User: The target is a glyoxalase-like domain-containing protein from Actinomycetes: MATRLVQVNMKARNDSALGRFWAEALGWGMDSEGPGVTNLEPVGFTYPDPAAVCIDIIARPEAKTVKNRVHLDLATTSTAHQAELVARLRKLGATLADVGQGDVPWRVMADPEGNEFCLLAPR
The starting antibody Fv is: VH: EVQLVESGGGLVQPGGSLRLSCAASGFTVRKHPVHWVRQAPGKGLEWVASIDLSKNKTSYADSVKGRFTISADTSKNTAYLQMNSLRAEDTAVYYCAREPGERYLGQDLKNTLVYWGQGTLVTVSS VL: DIQMTQSPSSLSASVGDRVTITCRASQSISNKLAWYQQKPGKAPKLLIYSASTLLSGVPSRFSGSRSGTDFTLTISSLQPEDFATYYCQQAYTNPTFGQGTKVEIK

Predicted structure:
């Protein structure tokens, strides 16, 4: 049996609030697993899915003080889609980040908990 | 926010019937087993029944087998307890409750009840 | 059915006291035991699962332990909000509850 990636865990001080952010960003469903754990799954997902992963957001009291070593990349379908998504995510509490990338076709952002992520250029 | 809201309790004569509802929000009844637990006035907790739609399984306490039926309607995200042939000893507050998710913190917490409704009173009296 | 024998049925204690409640299973249930707190007119509230694991948000003065089929809930320093009835519940098979322990002000 091959090893499979089935789930990615994220930490947050407020798991349900960050869950609402990422559910909107991904177009995914949101469900409470229990106190302090919010689950996000793609539409039609069945755990463990052979072709997809889900996300658990786990409440922790610690603030983020350093850059994450791992971040998520989101695909976009057009330049218009990328711009629209940036605007929508900023309304939800994300911020644009400048890490010295310069004039590049992707956007670096931070979610409301400060987790860095990218909106990729369309392909 | 997880909520379970029971309804359908009331006064009924012995031999009568009632159907209790457990309206769920913040989770789907398809993914999370729902239980009914009752508490007679001034008494302790007694488990009644459970439904696990993901495994197509229902279970009942011996005291209610053949008289009570647990079911769920996923389109309404609601679980039900049909209570027939009611007896005086069925008088209780009926709670619905939910297990944690099957992967909650990497543990199997089957039959552990983390979220509870506030209950609905059933009184069986002449 | 697995019987859960809980003791004592009631106890009186003062704020600051160490309180111990015990529960014995009629057969092995592994660590599949939960502890609940219930205040009058309210639904039960899960405190401890898997015999010794505190649910997120439960104060650290609560602890659970297991020795074979004997399980213990301990409140290290009783607070005013801890006056309630406590139930153990085995989760190994279809749930069964202990009879409850009412913790009252001295």
């Amino acid at each position: 049996m091959a090893t499979r990636l089935v789930q990615v865990n994220m930490k947050a001080r407020n798991d349900s609030a960050l869950g609402r952010f990422w559910a909107e960003a991904l177009g995914w469903g949101m469900d409470s697993e229990g106190p302090g754990v919010t689950n996000l799954e793609p539409v039609g997902f069945t755990y463990p899915d052979p072709a997809a992963v889900c996300i658990d957001i786990i409440a922790r009291p610690e603030a983020k003080t350093v850059k994450n070593r791992v971040h998520l990349d989101l695909a976009t379908t057009s330049t218009a889609h990328q711009a629209e998504l940036v605007a929508r995510l900023r309304k939800l509490g994300a911020t644009l980040a400048d890490v010295g990338q310069g004039d590049v076709p992707w956007r670096v952002m931070a979610d409301p908990e400060g987790n860095e992520f990218c909106l990729l250029a369309p392909r | 926010e997880v909520q379970l809201v029971e309804s359908g309790g009331g006064l009924v004569q012995p031999g009568g019937s009632l159907r209790l509802s457990c309206a769920a929000s913040g989770f789907t009844v398809r993914k999370h087993p729902v239980h009914w637990v009752r508490q007679a006035p001034g008494k302790g907790l007694e488990w009644v029944a459970s439904i696990d739609l993901s495994k197509n399984k229902t279970s009942y306490a011996d005291s209610v087998k053949g008289r009570f039926t647990i079911s769920a309607d996923t389109s309404k995200n609601t679980a039900y307890l049909q209570m027939n042939s009611l007896r005086a000893e069925d008088t209780a507050v009926y709670y619905c409750a939910r297990e944690p998710g099957e992967r909650y913190l990497g543990q199997d917490l089957k039959n552990t009840l983390v979220y509870w409704g506030q209950g609905t009173l059933v009184t069986v009296s002449s | 059915d697995i019987q859960m024998t809980q003791s004592p049925s009631s106890l009186s204690a003062s704020v600051g006291d160490r309180v111990t409640i015990t529960c014995r299973a009629s057969q092995s249930i592994s660590n599949k035991l939960a502890w609940y707190q219930q205040k009058p007119g309210k639904a039960p509230k899960l405190l401890i699962y898997s015999a010794s694991t505190l649910l997120s948000g439960v104060p650290s003065r609560f602890s659970g332990s297991r020795s074979g089929t004997d399980f213990t809930l301990t409140i290290s320093s009783l607070q005013p909000e801890d006056f309630a009835t406590y139930y153990c519940q085995q989760a190994y098979t279809n749930p069964t509850f202990g009879q409850g322990t009412k913790v009252e002000i001295k």
Where do they meet?

Model: Mainly along the target's Asp31–Gly34 strand and the loop at Pro35, with Val37, Asn39, Glu41 and Tyr47 nearby. Numbering is sequential along each chain. All structures and binding outcomes here are computed predictions, not measurements.

User: Heavy-chain Leu109, in CDR-H3, has no lasting target contact. What is the predicted effect of Leu109→Val?

Model: Neutral. Valine makes no lasting contact either, which probably explains it. The starting design remains the parent, the best so far, on which each mutant is built.

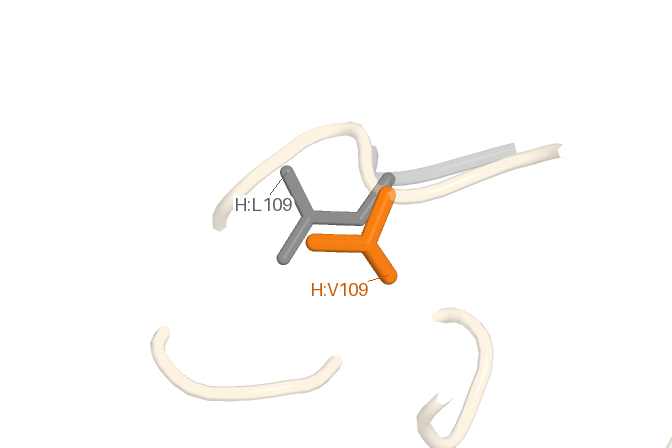
Heavy-chain Leu109→Val, with no target residue near enough to draw; close-ups show old side chains gray, new ones orange and target residues blue. In every panel, a dashed line is a polar contact in that particular model; the discussion ignores those that don't recur across predictions.

User: Heavy-chain Pro100, also in CDR-H3, grazes target Glu33. Does Pro100→Phe retain, exceed or fall short of the parent's binding?

Model: It is predicted to exceed it and becomes the parent. Phe100 packs against target Pro35, while heavy-chain Thr28 gains a hydrogen bond to target Asp31 and heavy-chain Leu105 reaches target Ile58. Aromatic rings pair well with proline, which likely helps seat the loop.

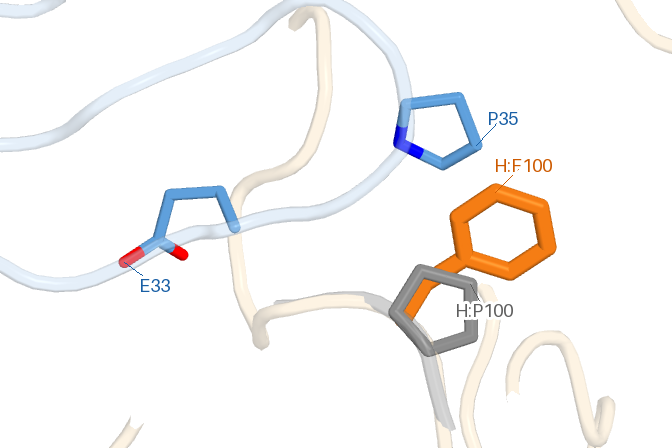
Heavy-chain Pro100→Phe with target Glu33 and Pro35.

User: Take heavy-chain Glu102→Pro + Tyr104→Trp + Leu113→Ile + light-chain Asn94→Asp. Glu102 brushes target Glu33. Tyr104 covers target Glu33, Gly34, Pro35 and Val37 and hydrogen-bonds to Pro35's backbone. The others lack stable contacts. Is affinity gained or lost?

Model: A gain is predicted, so all four edits pass into the parent. Trp104 keeps tyrosine's contacts, Pro102 still brushes Glu33, Ile113 and Asp94 stay clear, and heavy-chain Thr28 now packs against target Asp31. The larger ring may help, as may removing a negative charge near Glu33, but no edit is isolated.

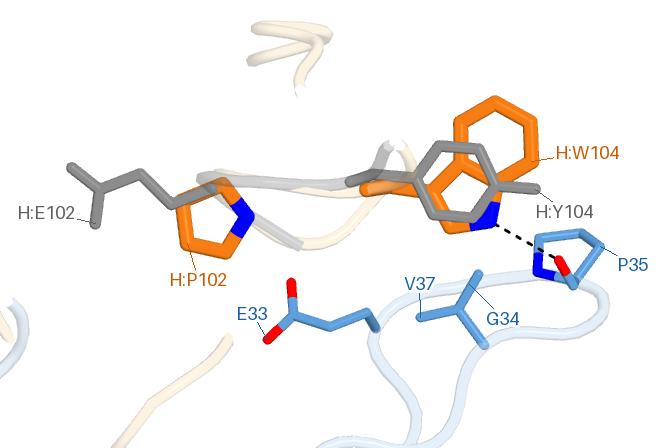
Heavy-chain Tyr104→Trp and Glu102→Pro with target Glu33, Gly34, Pro35 and Val37.

User: Does heavy-chain Trp104→Glu, replacing the ring over that patch, weaken or strengthen the association?

Model: It greatly weakens it in the prediction, leaving no reliable pose. Glutamate probably cannot cover this largely nonpolar surface as tyrosine and tryptophan do, and target Glu33 may repel it.

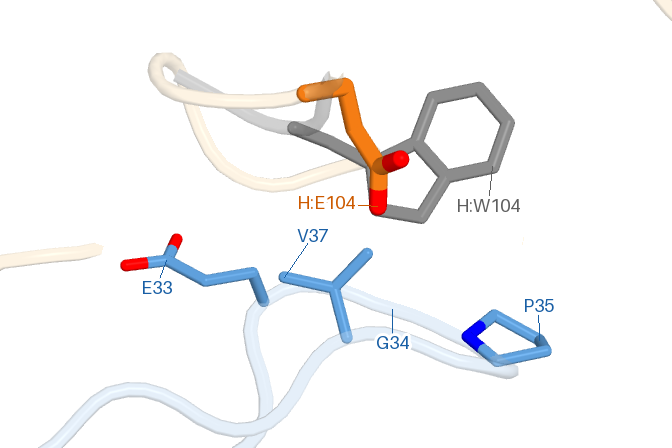
Heavy-chain Trp104→Glu with target Glu33, Gly34, Pro35 and Val37.

User: Consider heavy-chain Thr28→Tyr + His32→Arg + Gly101→Arg + Arg103→Ser. In CDR-H1, Thr28 hydrogen-bonds to target Asp31, while His32 bonds to target Ser32's backbone and lies against Glu33. Gly101 shares a backbone hydrogen bond with target Glu33. Arg103 forms a salt bridge with target Glu41 and rests on Tyr47. What is the effect?

Model: Strongly negative, by prediction, and the parent stays. No dependable pose emerges. Disturbing several polar anchors together may outweigh any attraction between the new arginines and this acidic site.

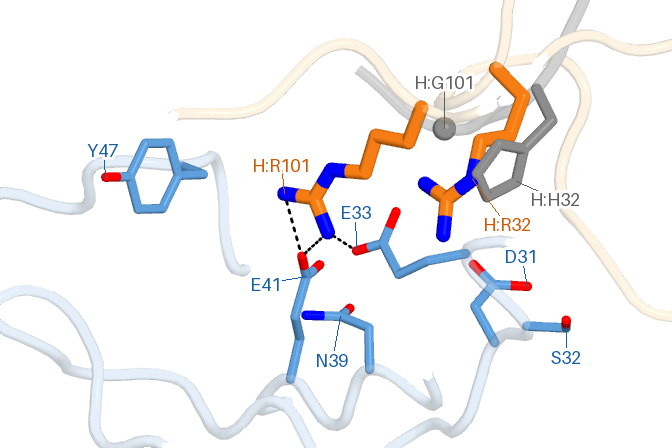
Heavy-chain Gly101→Arg and His32→Arg with target Asp31, Ser32, Glu33 and Glu41.

User: How does heavy-chain Thr28→Glu + Lys31→His + Gly101→Arg + Pro102→His compare with the parent? Lys31 forms salt bridges with target Glu33 and Glu41 and hydrogen-bonds to Asn39; the others touch target Asp31 or Glu33.

Model: Its predicted binding falls far short, with no trustworthy pose. Histidine is a poor substitute for lysine's charge and reach, and Glu28 could repel target Asp31, though neither can be singled out.

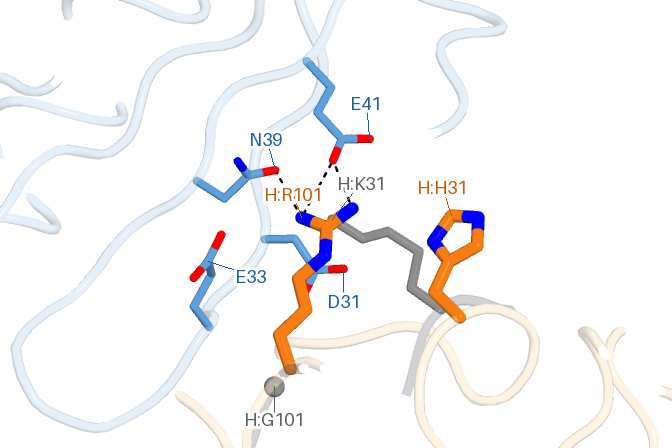
Heavy-chain Lys31→His and Gly101→Arg with target Asp31, Glu33, Asn39 and Glu41.

User: Heavy-chain Gly101 bonds to target Glu33 through its backbone. Is Gly101→Ser alone likely to gain or lose affinity?

Model: A large loss is expected. The backbone bond disappears. Heavy-chain Trp104 loses its packing on target Glu33 and Gly34, although heavy-chain Phe100 picks up Gly34. This position probably needs glycine's small size or backbone freedom, which would also count against both Arg101 mutants.

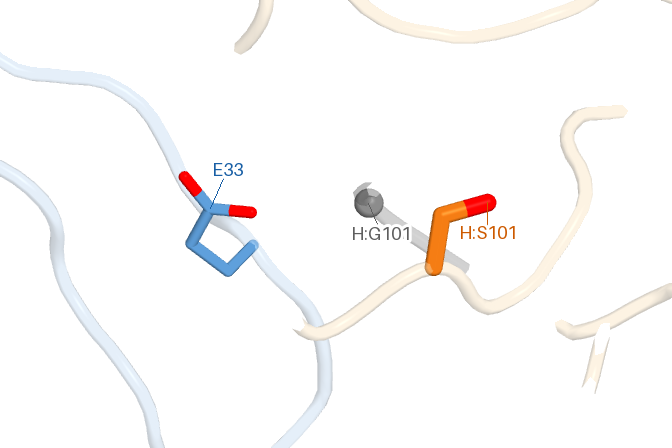
Heavy-chain Gly101→Ser with target Glu33.

User: What about heavy-chain Phe27→Tyr + Thr28→Ile + Gly101→Leu + Arg103→Phe? Phe27 skims target Asp31 and Ser32; the others hold target Asp31, Glu33 and Glu41, respectively. Weaker or stronger?

Model: Much weaker, as modelled, with no convincing pose. Losing Gly101 might suffice, and the nonpolar side chains at 28 and 103 cannot supply the old hydrogen bond or salt bridge.

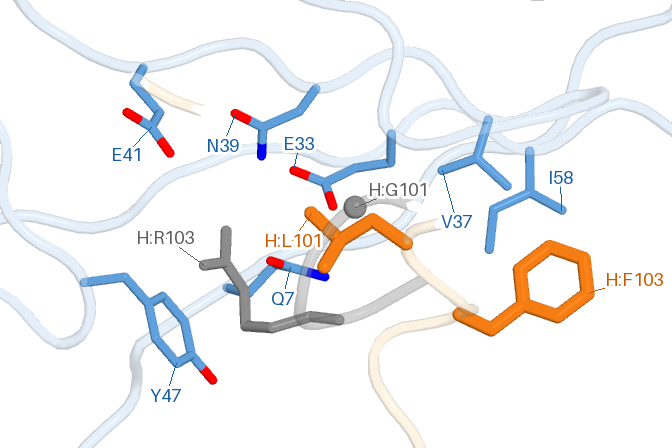
Heavy-chain Arg103→Phe and Gly101→Leu, overlaid on the parent's pose, with target Glu33, Glu41 and Tyr47.

User: Take heavy-chain Thr28→His + His32→Asp + Arg98→Lys + Tyr115→Glu. Thr28 and His32 hold the target strand, Arg98 hydrogen-bonds to the backbone of target Ser32 and Glu33, and Tyr115 lies against target Gly34 and Pro35. What is the effect?

Model: The prediction is sharply negative. His28 keeps contact with target Asp31 and bonds to Met30's backbone, but Asp32 sits near the like-charged Asp31, and Lys98 and Glu115 make only glancing contact. The salt bridge to target Glu33 passes from heavy-chain Lys31 to Arg103. Repulsion, lost bonds and lost packing plausibly add up.

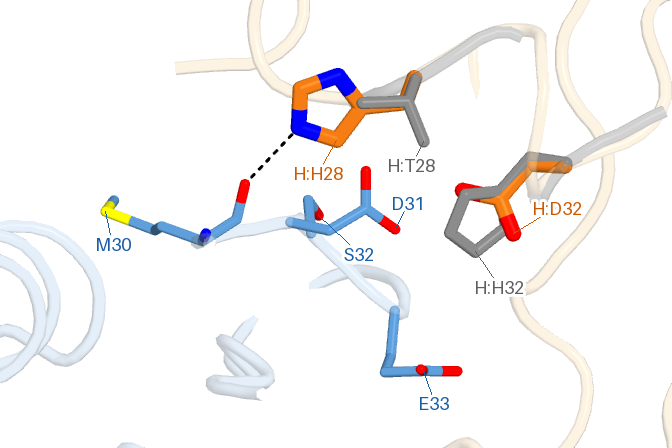
Heavy-chain Thr28→His and His32→Asp with target Met30, Asp31, Ser32 and Glu33.

User: Does heavy-chain Phe27→Tyr + Phe100→Tyr + Pro102→Ile + Tyr115→Phe match, exceed or trail the parent? Phe100 and Tyr115 both meet target Pro35; the others touch the strand lightly.

Model: It trails far behind in predicted binding. Phe115 keeps its packing, and Tyr27 and Ile102 remain marginal, but Tyr100 shifts onto target Glu33 and Gly34. Heavy-chain Trp104 also leaves Pro35, and heavy-chain Gly26 loses its backbone bond to target Ser32. Together, these modest edits seem to unseat the rings around Pro35.

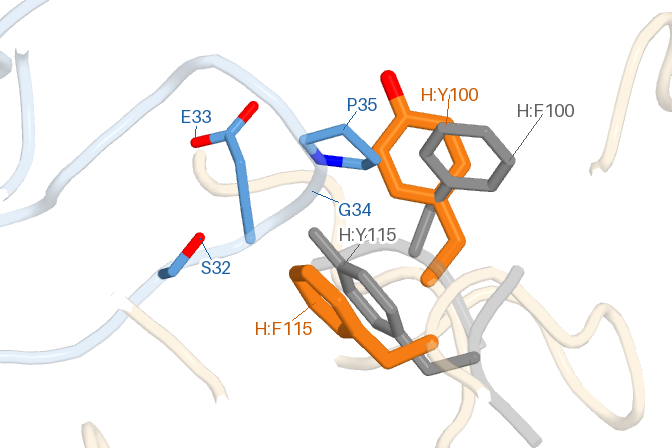
Heavy-chain Tyr115→Phe and Phe100→Tyr with target Ser32, Glu33, Gly34 and Pro35.

User: Consider heavy-chain Thr58→Lys + Gly101→Ser + Leu105→Thr + light-chain Asp94→Gly. Gly101 bonds to target Glu33, Leu105 packs against target Val37 and Ile58, and the others have no lasting contact. Gain or loss?

Model: A large predicted loss. Ser101 again drops the backbone bond, Thr105 loses leucine's contacts, and heavy-chain Trp104 shifts toward target Ile58, giving up its bond to Pro35. Gly101→Ser is very costly alone, so the other edits' share is unclear.

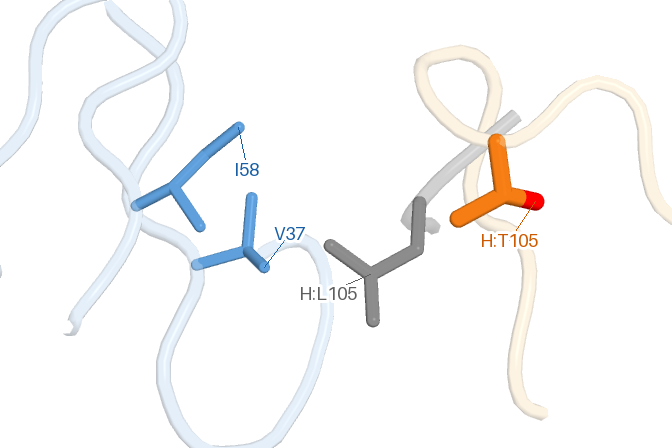
Heavy-chain Leu105→Thr with target Val37 and Ile58.

User: Does heavy-chain Phe27→Ile + Pro102→Val + Arg103→Tyr + Tyr115→Phe weaken or strengthen binding? Phe27 and Pro102 graze the strand, Arg103 meets target Glu41 and Tyr47, and Tyr115 covers target Gly34 and Pro35.

Model: It is predicted to weaken it greatly. Ile27 and Phe115 gain packing on target Ser32, and Val102's backbone bonds to target Glu33. Tyr103 keeps Tyr47 but cannot form the Glu41 salt bridge, and heavy-chain His32 and Arg98 each trade away a bond to the target backbone. The new contacts apparently do not compensate.

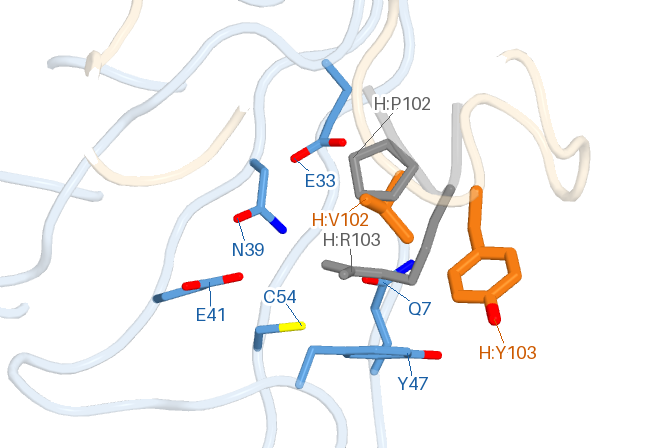
Heavy-chain Arg103→Tyr and Pro102→Val with target Glu33, Glu41 and Tyr47.

User: What is the effect of heavy-chain Phe100→Ile + Pro102→Ala + Arg103→Tyr + Leu105→Tyr? In order, the old residues touch target Pro35, Glu33, Glu41 with Tyr47, and Val37 with Ile58.

Model: Strongly negative in the model. Ile100 leaves Pro35, Ala102 only brushes Glu33, and neither tyrosine finds a stable contact. CDR-H3 probably gives up too much packing along with its salt bridge.

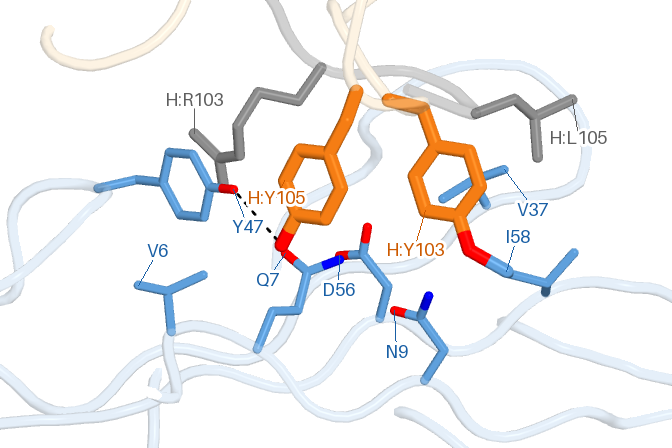
Heavy-chain Arg103→Tyr and Leu105→Tyr with target Val37, Tyr47 and Ile58.

User: How does heavy-chain Gly26→Phe + Leu105→Phe + Tyr115→Asn + light-chain Leu55→Arg compare? Gly26 bonds to target Ser32's backbone, Leu105 meets target Val37 and Ile58, Tyr115 covers target Gly34 and Pro35, and Leu55 grazes Pro35.

Model: Predicted binding falls well below the parent's. Phe26, Phe105 and Arg55 preserve the old contacts, but Asn115 loses them, and heavy-chain Arg98 releases target Glu33's backbone. The missing ring at 115 is a plausible cause, though not an isolated one.

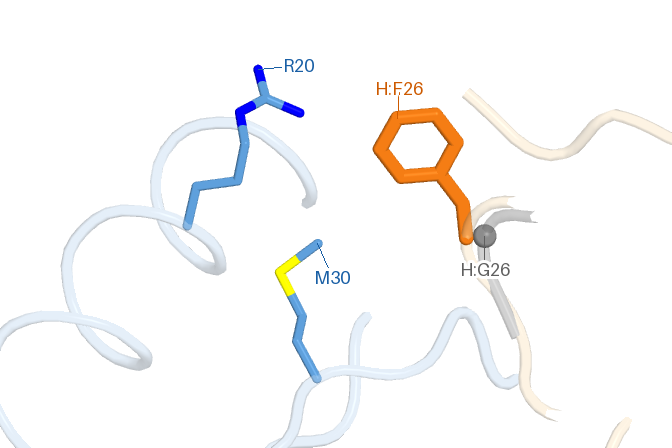
Heavy-chain Gly26→Phe with target Arg20 and Met30.

User: Heavy-chain Arg98 hydrogen-bonds to the backbone of target Ser32 and Glu33. Would Arg98→Thr gain or lose affinity?

Model: A large loss is predicted, with no reliable pose. Threonine is probably too short to reach the strand. Even lysine, in the earlier combination, fails to keep these bonds, suggesting that arginine's branched, hydrogen-donating tip matters.

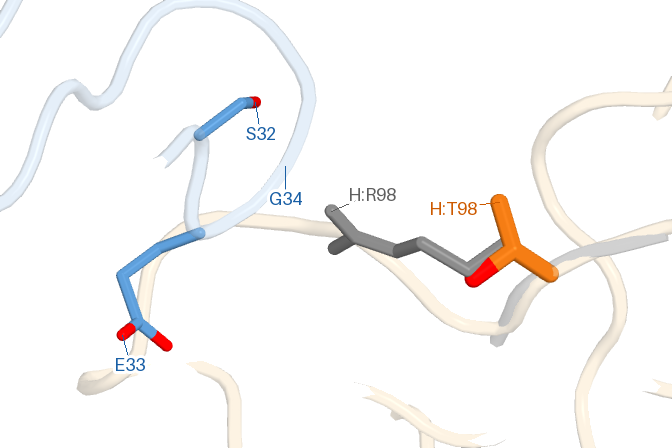
Heavy-chain Arg98→Thr, overlaid on the parent's pose, with target Ser32, Glu33 and Gly34.

User: Which design comes out best overall?

Model: The parent carrying heavy-chain Pro100→Phe + Glu102→Pro + Tyr104→Trp + Leu113→Ile + light-chain Asn94→Asp. Its predicted binding is far better than the start's, with moderate confidence in the interface.

Its sequence is: VH: EVQLVESGGGLVQPGGSLRLSCAASGFTVRKHPVHWVRQAPGKGLEWVASIDLSKNKTSYADSVKGRFTISADTSKNTAYLQMNSLRAEDTAVYYCAREFGPRWLGQDLKNTIVYWGQGTLVTVSS VL: DIQMTQSPSSLSASVGDRVTITCRASQSISNKLAWYQQKPGKAPKLLIYSASTLLSGVPSRFSGSRSGTDFTLTISSLQPEDFATYYCQQAYTDPTFGQGTKVEIK

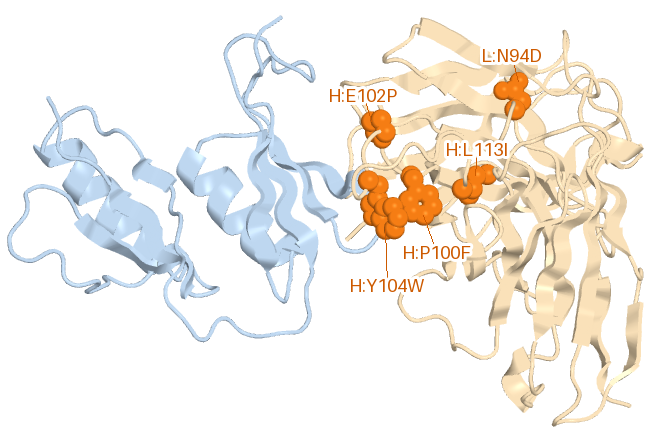
The final complex, with the target pale blue, the binder pale orange and side chains that differ from the start as orange spheres.

User: What does this target want from a binder?

Model: The predictions favor hydrogen bonds along the strand, positive charge near its acidic residues and aromatic rings around target Pro35. Single edits give the clearest evidence, all in the heavy chain: arginine at 98 to grip the target backbone, phenylalanine at 100 against Pro35, glycine at 101 beside Glu33, and a large aromatic at 104 over Glu33, Gly34, Pro35 and Val37.

Combined edits suggest, less firmly, keeping heavy-chain Thr28 and His32 on the strand, Lys31 and Arg103 paired with target glutamates, a hydrophobic residue at 105 against target Val37 and Ile58, and a ring at 115. The predictions disfavor any side chain tried at 101, shortening Arg98, trading salt bridges for bulk, and placing acidic residues against target Asp31 or Glu33.